User: I'd like to understand one patch of a target: a mostly acidic stretch of helix running into a short loop, flanked by a second helix that offers a lysine and some greasier surface. The target is a DUF3199 family protein from Eubacteriales, and the binder is an antibody Fv.
Target sequence: MADRPWVTPEEVKEYSEIPAVQQRSDARLTVDIARAEQYVITYTHNSFKEGDLPQAVKTAVLILAEAYGHNSAIAAREVKSETFDDYSYTAETSQISIEALDLAALLDDYVKAEPRNGVTLRMRKL
Starting binder, heavy and light variable domains: VH: QVQLQETGGGLVQPGGSMKISCVTSGFTFFVYSMSWVRQSPGKGLEWVAEIAPEFRGSTTYYAPSVKGRFTVSRDDSQNMVYLQMNNLRAEDTGIYYCAQFQRFLRHLGYWGQGTTVTVSS VL: DIVLTQTPLTLPVSPGQRATISCRASQSLLENGINYLNWYQQKPGQPPKLLVHAASKLASGVPARFSGSGSGTDFTLTIHPVEPEDFATYYCQQYRNNRTTFGGGTKLEIK

Computed backbone of the complex, before any changes:
């Protein structure tokens, strides 16, 4: 069984090249990882309880946790400190769109089939 | 539980070649750089080589004492790192450790137990 | 390459005493407010173990009797009080320009 957390705050920092993520506390990154895991579980309908966690799933969690951590740091103004590099400020203040991350290539092979018995109530925003 | 296990050491003649390996488990191998560090009785610890993760292009770095003779490589799908050692010299004798390198902190985290390479006639 | 010079090479002490080990770098290791100097302990027949990173931060599980200090080019590892399990060899280490270097080591011996 793949126990959560599926990756560690240290692993997110090691993966990332975004300074705000690298400097983010372990406690905050733990929350970002939990959000990333929940996104993957919802997307795939799979909690990955059996066997080793696929590398593609770990990669998706790392990408998502980085994006969540970055976006949270920007919203909290943690990156706007005048004590950091003054190069590329514009790029560091932009939110990352979760939808633009294109995680399908990593996750689609792990999507479980939906039940097919009878009529299913529509769960979409209606 | 984290494990790093080096294998492939032994006795080799000067000018010979040898390949050593390291298998890892218990941490997310593919995000980390990996280093080879050797130790001889006369020299203490000496960093030998480092290789970046495959997603960063598997970029390699070498100590001057081994550059051109040693080649580090990795297989992230198998959690393996390798060191090909060519044109071996007596001063290459030592215990060879593989170690996880934490790039943003600039330190070595987990280490294996080492494999011994002896270059002697 | 950045040369790390450790002194002394051998340090005899008795348990309960203070041990002080020096590492001097050929160039400043201070970058963006962080001193990138690490300390390792190695016991016979074992691989090195990280004790201190960023000059003064104890690694997880390292007893409080270990402390690191210093900045720039001059760094110190202090053990107080020395315990029987602390007799080992100690190395400093740095990383810059894609290269790692170690100090020559300091062997802490029972007096």
């Amino acid at each position: 069984m793949a126990d959560r957390p599926w990756v560690t705050p240290e692993e997110v920092k090691e993966y990332s090249e975004i300074p705000a993520v690298q400097q983010r506390s372990d406690a905050r990154l733990t929350v970002d990882i939990a959000r990333a895991e929940q996104y993957v579980i919802t997307y795939t309908h799979n909690s990955f309880k059996e066997g080793d966690l696929p590398q593609a799933v770990k990669t998706a969690v790392l990408i998502l946790a980085e994006a969540y951590g970055h976006n949270s740091a920007i919203a909290a103004r943690e990156v706007k400190s005048e004590t950091f590099d003054d190069y590329s400020y514009t790029a560091e203040t932009s939110q990352i769109s979760i939808e633009a991350l294109d995680l399908a290539a990593l996750l689609d092979d792990y999507v479980k089939a939906e039940p097919r018995n009878g009529v299913t109530l529509r769960m979409r925003k209606l | 539980q984290v494990q790093l296990q080096e294998t492939g050491g032994g006795l080799v003649q000067p000018g010979g070649s040898m390949k050593i390996s390291c298998v890892t488990s218990g941490f997310t191998f593919f995000v980390y750089s990996m280093s080879w560090v050797r130790q001889s009785p006369g020299k203490g610890l000496e960093w030998v080589a480092e290789i970046a993760p495959e997603f960063r292009g598997s970029t390699t770095y070498y100590a001057p004492s081994v550059k051109g003779r040693f080649t580090v490589s990795r297989d992230d799908s198998q959690n393996m790192v390798y060191l090909q050692m060519n044109n071996l010299r007596a001063e290459d004798t030592g215990i060879y450790y593989c170690a996880q390198f934490q790039r943003f902190l600039r330190h070595l985290g987990y280490w294996g137990q080492g494999t011994t390479v002896t270059v002697s006639s | 390459d950045i040369v790390l010079t450790q002194t002394p090479l051998t340090l005899p002490v008795s348990p309960g005493q203070r041990a002080t080990i020096s590492c001097r770098a050929s160039q400043s290791l201070l970058e963006n407010g962080i001193n990138y100097l690490n300390w390792y302990q190695q016991k016979p027949g074992q691989p090195p173990k990280l004790l201190v990173h960023a000059a003064s931060k104890l690694a997880s599980g390292v007893p409080a009797r270990f402390s690191g200090s210093g900045s720039g080019t001059d760094f110190t590892l202090t053990i107080h009080p020395v315990e029987p399990e602390d007799f080992a060899t100690y190395y400093c280490q740095q990383y810059r320009n894609n290269r790692t270097t170690f100090g020559g080591g300091t062997k802490l011996e029972i007096k």
Which residues meet there?

Advisor: Structures and binding effects here all come from computer prediction, so treat them as reasonable guesses, not measurements. Numbering is sequential along each chain. The target offers Glu10, Glu11, Lys13, Glu14 and Tyr15 on one helix, Ser16 and Glu17 in the loop, and Gln55, Lys58 and Leu62 on the other helix. All the listed contacts come from the heavy chain, none from L:. H:Thr28, H:Phe30, H:Val31 and H:Tyr32 (CDR-H1) cover Glu11 and the second helix, H:Phe55 and H:Arg56 (CDR-H2) cover Tyr15 to Glu17, and CDR-H3 reaches Glu10, Lys13 and Glu14. Edits are carried forward only if the result is predicted to beat the parent sequence.

User: First step: arginine in place of H:Phe27, with serine in place of H:Phe55?

Advisor: The pair is predicted to bind far worse, so the parent sequence stands. H:Phe27 only grazes Glu11, while H:Phe55 lies against Tyr15. The model settles on no reliable placement for the variant, so its new contacts are unknown. Serine has no aromatic ring to offer Tyr15, which may contribute, but the two edits can't be separated.

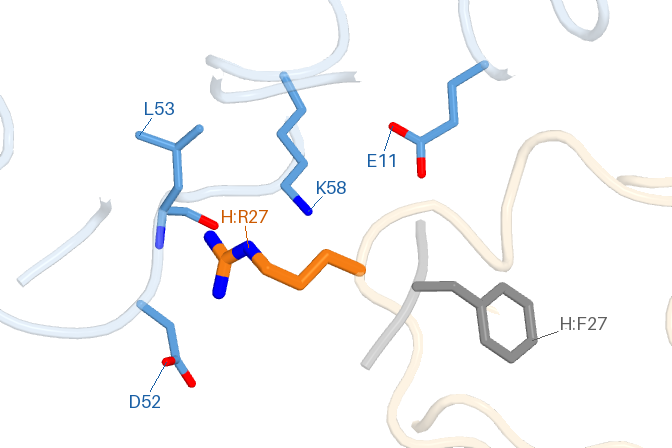
Arginine in place of H:Phe27, near Glu11, Asp52, Leu53 and Lys58 of the target; old side chain gray, new one orange, target residues blue. Only one of the repeated predictions is pictured each time, with dashes for its possible hydrogen bonds; only those that persist from model to model count as bonds in the text.

User: Next, asparagine in place of H:Arg56?

Advisor: Predicted affinity falls sharply, and the edit is dropped. H:Arg56 forms a salt bridge with Glu17, and its side chain hydrogen-bonds to the backbone of Glu14 and Tyr15. Asparagine is neutral and shorter, so losing the charge is a likely reason, though the variant's own pose is unresolved.

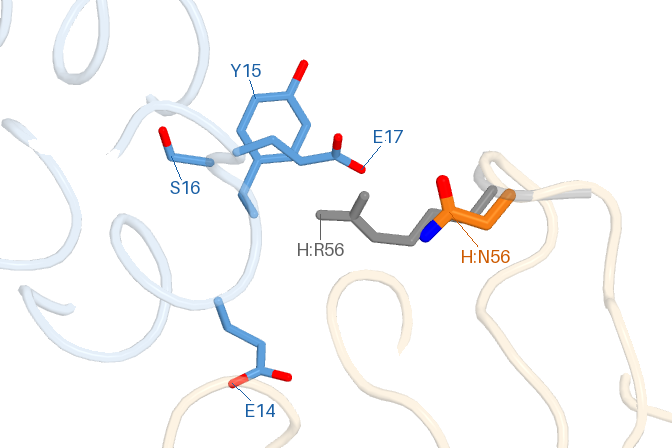
Asparagine in place of H:Arg56, with Glu14, Tyr15, Ser16 and Glu17 of the target.

User: What about tryptophan in place of H:Tyr32, together with alanine in place of H:Phe101?

Advisor: This pair is expected to hurt binding badly, so neither edit is kept. H:Tyr32 hydrogen-bonds to Glu10 and rests on Glu11 and Glu14; H:Phe101 touches Glu14 only lightly. Tryptophan is bulkier than tyrosine and may not fit, but with no dependable pose and two edits at once, that remains a guess.

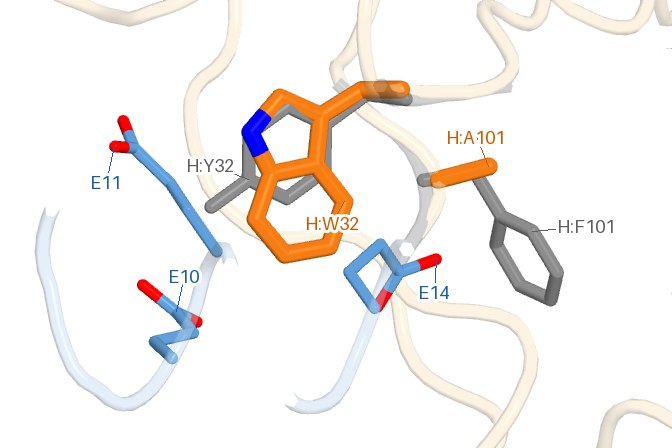
Tryptophan in place of H:Tyr32 and alanine in place of H:Phe101, near Glu10, Glu11 and Glu14 of the target.

User: And phenylalanine in place of H:Tyr32, on its own?

Advisor: In this parent sequence, the predicted effect is strongly negative, and tyrosine stays. Phenylalanine keeps the ring but lacks the hydroxyl, so it cannot replace the side chain's hydrogen bond to Glu10. That is a plausible cause, although the model gives no firm position for the variant.

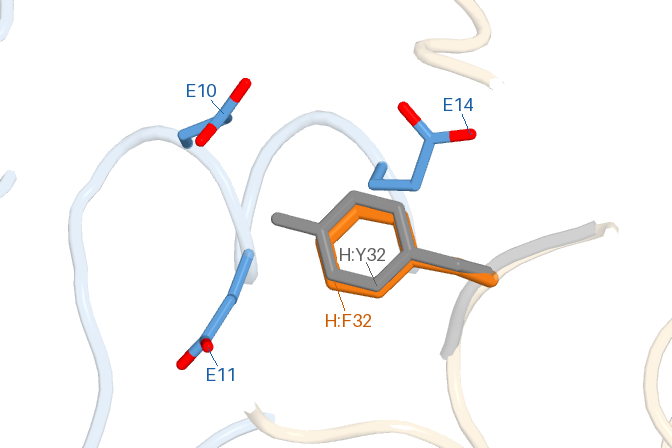
Phenylalanine in place of H:Tyr32, facing Glu10, Glu11 and Glu14 of the target.

User: Now tryptophan in place of H:Phe30?

Advisor: It is a much poorer predicted binder, and H:Phe30 remains. That phenylalanine sits against Gln55, Lys58 and Leu62 on the second helix. Tryptophan is also aromatic but larger, so the pocket may lack room for it; the unresolved pose leaves this unconfirmed.

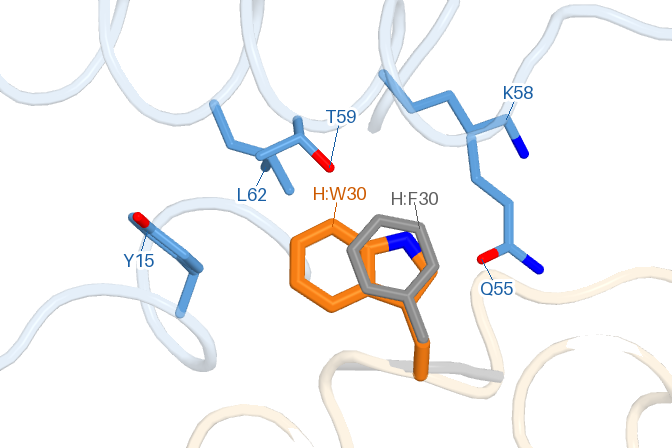
Tryptophan in place of H:Phe30, beside Tyr15, Gln55, Lys58, Thr59 and Leu62 of the target.

User: Histidine in place of H:Arg56, plus proline in place of H:Arg103?

Advisor: Predicted affinity drops a long way, so both arginines stay. H:Arg56 has the Glu17 salt bridge described earlier, and H:Arg103 hydrogen-bonds to Glu14 through its own backbone. Histidine is mostly uncharged at neutral pH, which probably weakens its match to Glu17. How much proline adds is unclear, and no trustworthy pose emerges.

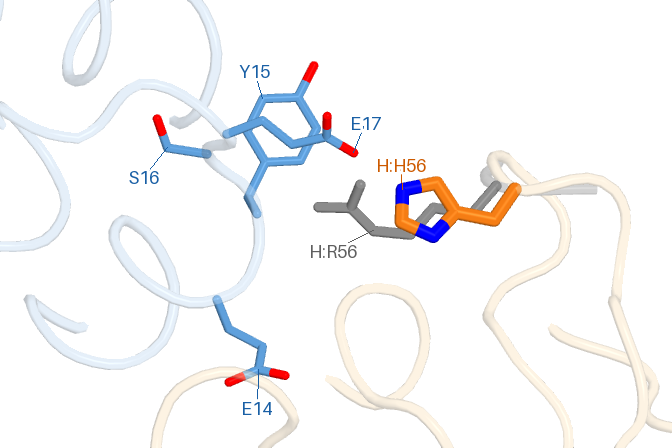
Histidine in place of H:Arg56, with Glu14, Tyr15, Ser16 and Glu17 of the target.

User: Proline in place of H:Val31?

Advisor: The modelled result is far worse binding, and valine is retained. H:Val31 lies against Glu11. Without a settled pose, the contacts don't explain the size of the loss; proline's rigidity is one possible factor.

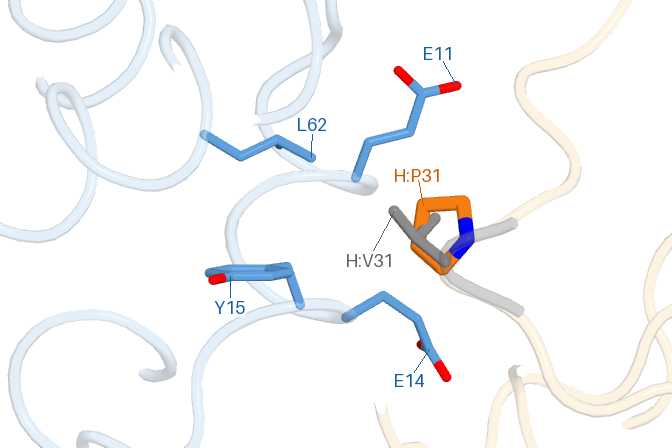
Proline in place of H:Val31, near Glu11, Glu14, Tyr15 and Leu62 of the target.

User: Serine in place of H:Thr28, with lysine in place of H:Leu105?

Advisor: Together they are predicted to bind better, and both enter the parent sequence. H:Ser28 keeps every contact of the threonine: hydrogen bonds to Glu11 and Lys58, and packing on Glu11. H:Leu105 had no steady contact, whereas H:Lys105 now lightly touches Glu10, and H:Val31 also reaches Glu14. A positive charge near Glu10 may help, but the edits were not tested apart.

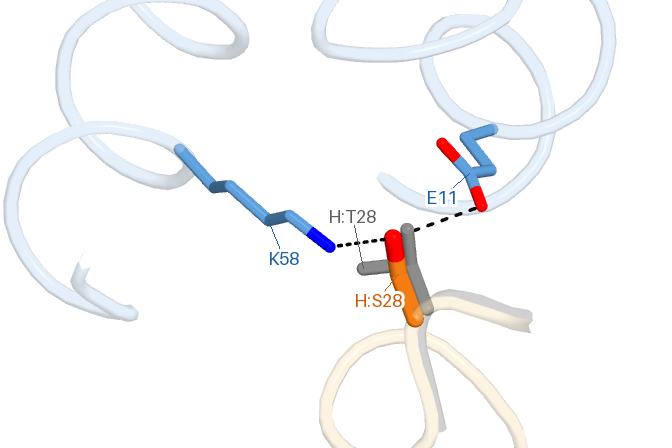
Serine in place of H:Thr28, with Glu11 and Lys58 of the target.

User: From there, isoleucine in place of H:Phe27, serine in place of H:Tyr32 and glycine in place of H:Arg103?

Advisor: The trio is expected to hurt severely, and none of it is kept. H:Tyr32 now packs on Glu11 and Glu14 without its earlier bond to Glu10, and H:Arg103 still holds Glu14 through its backbone. Serine gives up the aromatic ring, which could matter, but the pose is uncertain and the blame can't be divided.

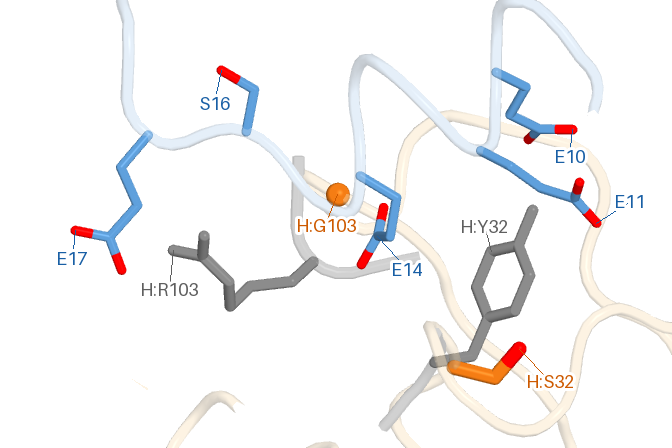
Serine in place of H:Tyr32 and glycine in place of H:Arg103, near Glu10, Glu11, Glu14, Ser16 and Glu17 of the target.

User: Tryptophan in place of H:Phe55?

Advisor: It is predicted to bind worse, though not drastically, so phenylalanine stays. Tryptophan still packs on Tyr15, but H:Arg56 loses its hydrogen bond to the backbone of Glu14. The larger ring may be disturbing its neighbor.

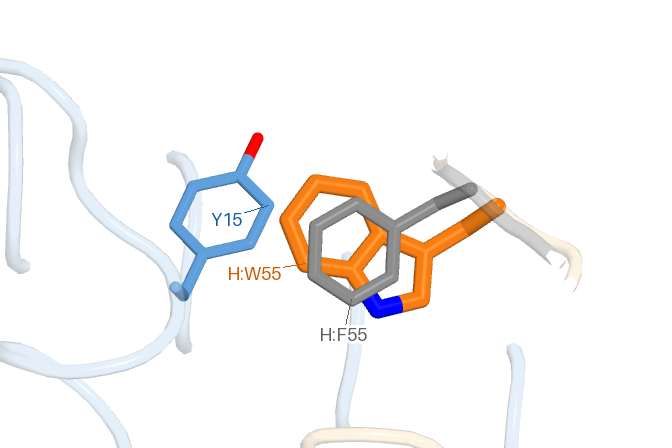
Tryptophan in place of H:Phe55, against Tyr15 of the target.

User: Tyrosine in place of H:Phe27, with arginine in place of H:Ser28?

Advisor: A far poorer predicted binder, so the parent sequence is unchanged. H:Arg28 gains a salt bridge with Glu11 and a hydrogen bond to the backbone of Trp6, but gives up the serine's hydrogen bonds to Glu11 and Lys58. It also puts positive charge close to Lys58, a likely penalty. H:Tyr27 makes no steady contact.

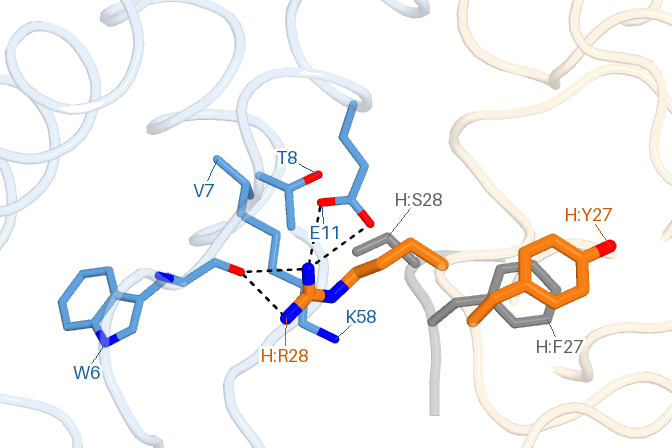
Tyrosine in place of H:Phe27 and arginine in place of H:Ser28, near Trp6, Val7, Thr8, Glu11 and Lys58 of the target.

User: Tyrosine in place of H:Phe104?

Advisor: Predicted affinity rises, and this single edit is carried forward. H:Phe104 packed on Lys13 and Gln22, with a backbone hydrogen bond to Glu14. H:Tyr104 keeps the packing, adds Glu14 to it, and gains a hydrogen bond to Glu10 while the backbone bond drops out. An aromatic ring with a polar group seems to suit this mixed, charged spot.

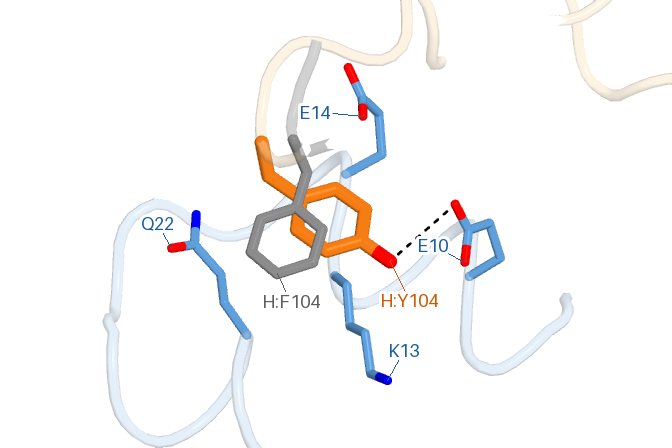
Tyrosine in place of H:Phe104, with Glu10, Lys13, Glu14 and Gln22 of the target.

User: Lysine in place of H:Arg56, plus threonine in place of H:Tyr104?

Advisor: This combination is predicted to bind worse, and it is set aside. H:Lys56 keeps the salt bridge with Glu17 but loses the hydrogen bonds to the backbone of Glu14 and Tyr15. H:Thr104 bonds to and packs on Glu14, yet no longer covers Lys13 or Gln22. H:Tyr32 and H:Gln102 gain bonds to Glu10, while H:Lys105 loses its salt bridge there. Threonine's smaller, non-aromatic side chain may be part of the cost.

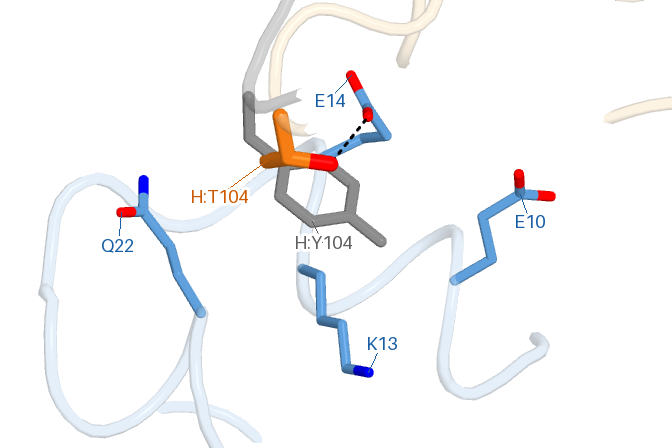
Threonine in place of H:Tyr104, with Glu10, Lys13, Glu14 and Gln22 of the target.

User: Phenylalanine in place of H:Tyr32, arginine in place of H:Ser33 and lysine in place of H:Arg103?

Advisor: The predicted effect is close to neutral, so the parent sequence stays. H:Phe32 packs on Glu11 and Glu14 just as the tyrosine did, and H:Lys103 keeps the backbone bond to Glu14. H:Arg33 touches Glu14 as lightly as serine. H:Val31 gains Tyr15, while H:Arg56 loses a bond to the backbone of Glu14. With no Glu10 bond from H:Tyr32 left to lose, phenylalanine may cost less here than it did at first.

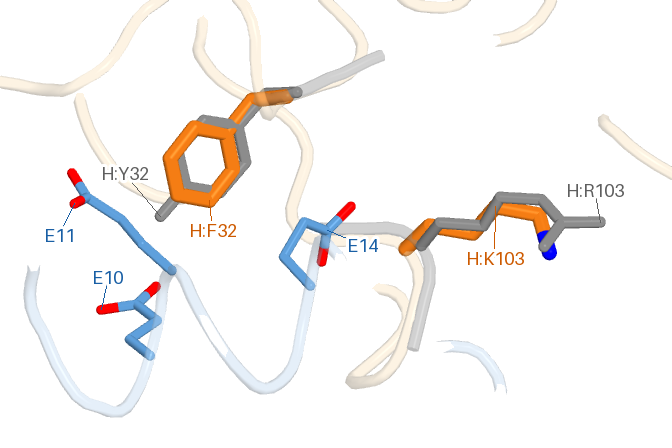
Phenylalanine in place of H:Tyr32 and lysine in place of H:Arg103, near Glu10, Glu11 and Glu14 of the target.

User: Phenylalanine in place of H:Tyr32 again, now with glycine in place of H:Ser58 and valine in place of H:Gln102?

Advisor: This set is predicted to bind better, and all three edits are adopted. H:Phe32 again keeps the packing on Glu11 and Glu14, position 58 has no steady contact either way, and H:Val102 only brushes Glu10 and Glu14. H:Tyr104 even loses its bond to Glu10, so the contacts don't account for the gain.

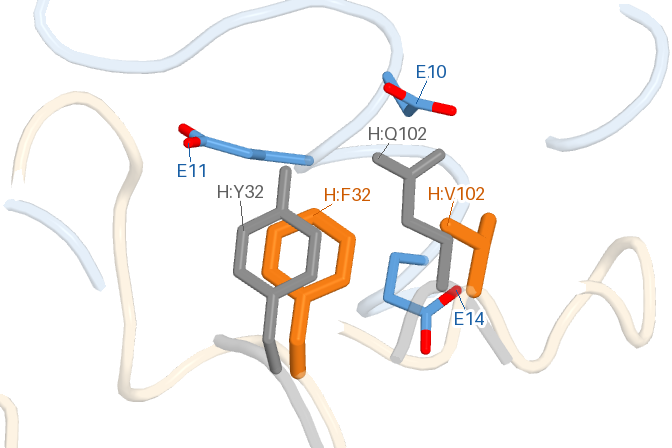
Phenylalanine in place of H:Tyr32 and valine in place of H:Gln102, near Glu10, Glu11 and Glu14 of the target.

User: Where does that leave the design, and what does this target want from a binder?

Advisor: That last parent sequence is the overall best, predicted to bind far better than the start.
Final binder, heavy and light variable domains: VH: QVQLQETGGGLVQPGGSMKISCVTSGFSFFVFSMSWVRQSPGKGLEWVAEIAPEFRGGTTYYAPSVKGRFTVSRDDSQNMVYLQMNNLRAEDTGIYYCAQFVRYKRHLGYWGQGTTVTVSS VL: DIVLTQTPLTLPVSPGQRATISCRASQSLLENGINYLNWYQQKPGQPPKLLVHAASKLASGVPARFSGSGSGTDFTLTIHPVEPEDFATYYCQQYRNNRTTFGGGTKLEIK

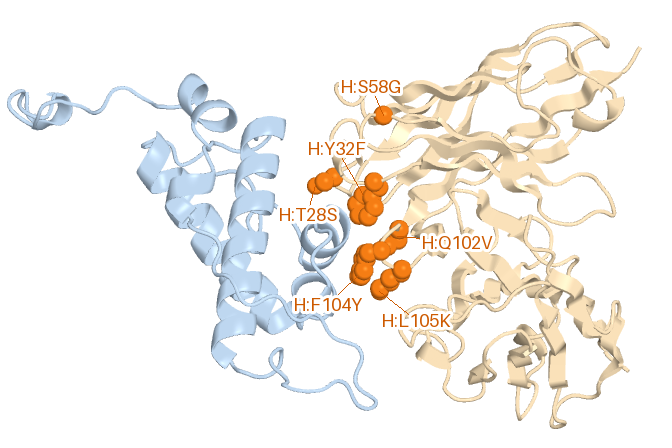
The whole final complex, target pale blue and binder pale orange, with side chains that differ from the start as orange spheres.

The predictions favor a heavy chain that matches each part of the patch. At H:56, keep arginine: it pairs with Glu17 and grips the nearby backbone. Asparagine alone fared far worse, and histidine and lysine sat in losing combinations. At H:30 and H:55, phenylalanine is favored over the larger tryptophan, against the second helix and Tyr15 respectively. H:Val31 should not become proline.

At H:28, a small hydroxyl side chain serves Glu11 and Lys58; arginine appeared only in a losing pair. At H:104, tyrosine beats phenylalanine in a clean comparison, covering Lys13, Glu14 and Gln22. H:32 depends on context: phenylalanine alone hurt the starting design but was accepted later alongside other edits. H:103 works through its backbone, and lysine there was tolerated within a neutral trio.

Lysine at H:105 suits the acidic surroundings, though its share of the gain is unproven. Avoid positive charge crowding Lys58, and be wary of changing H:Phe27: every attempt failed, but always with other edits. Whether the design truly binds remains unknown.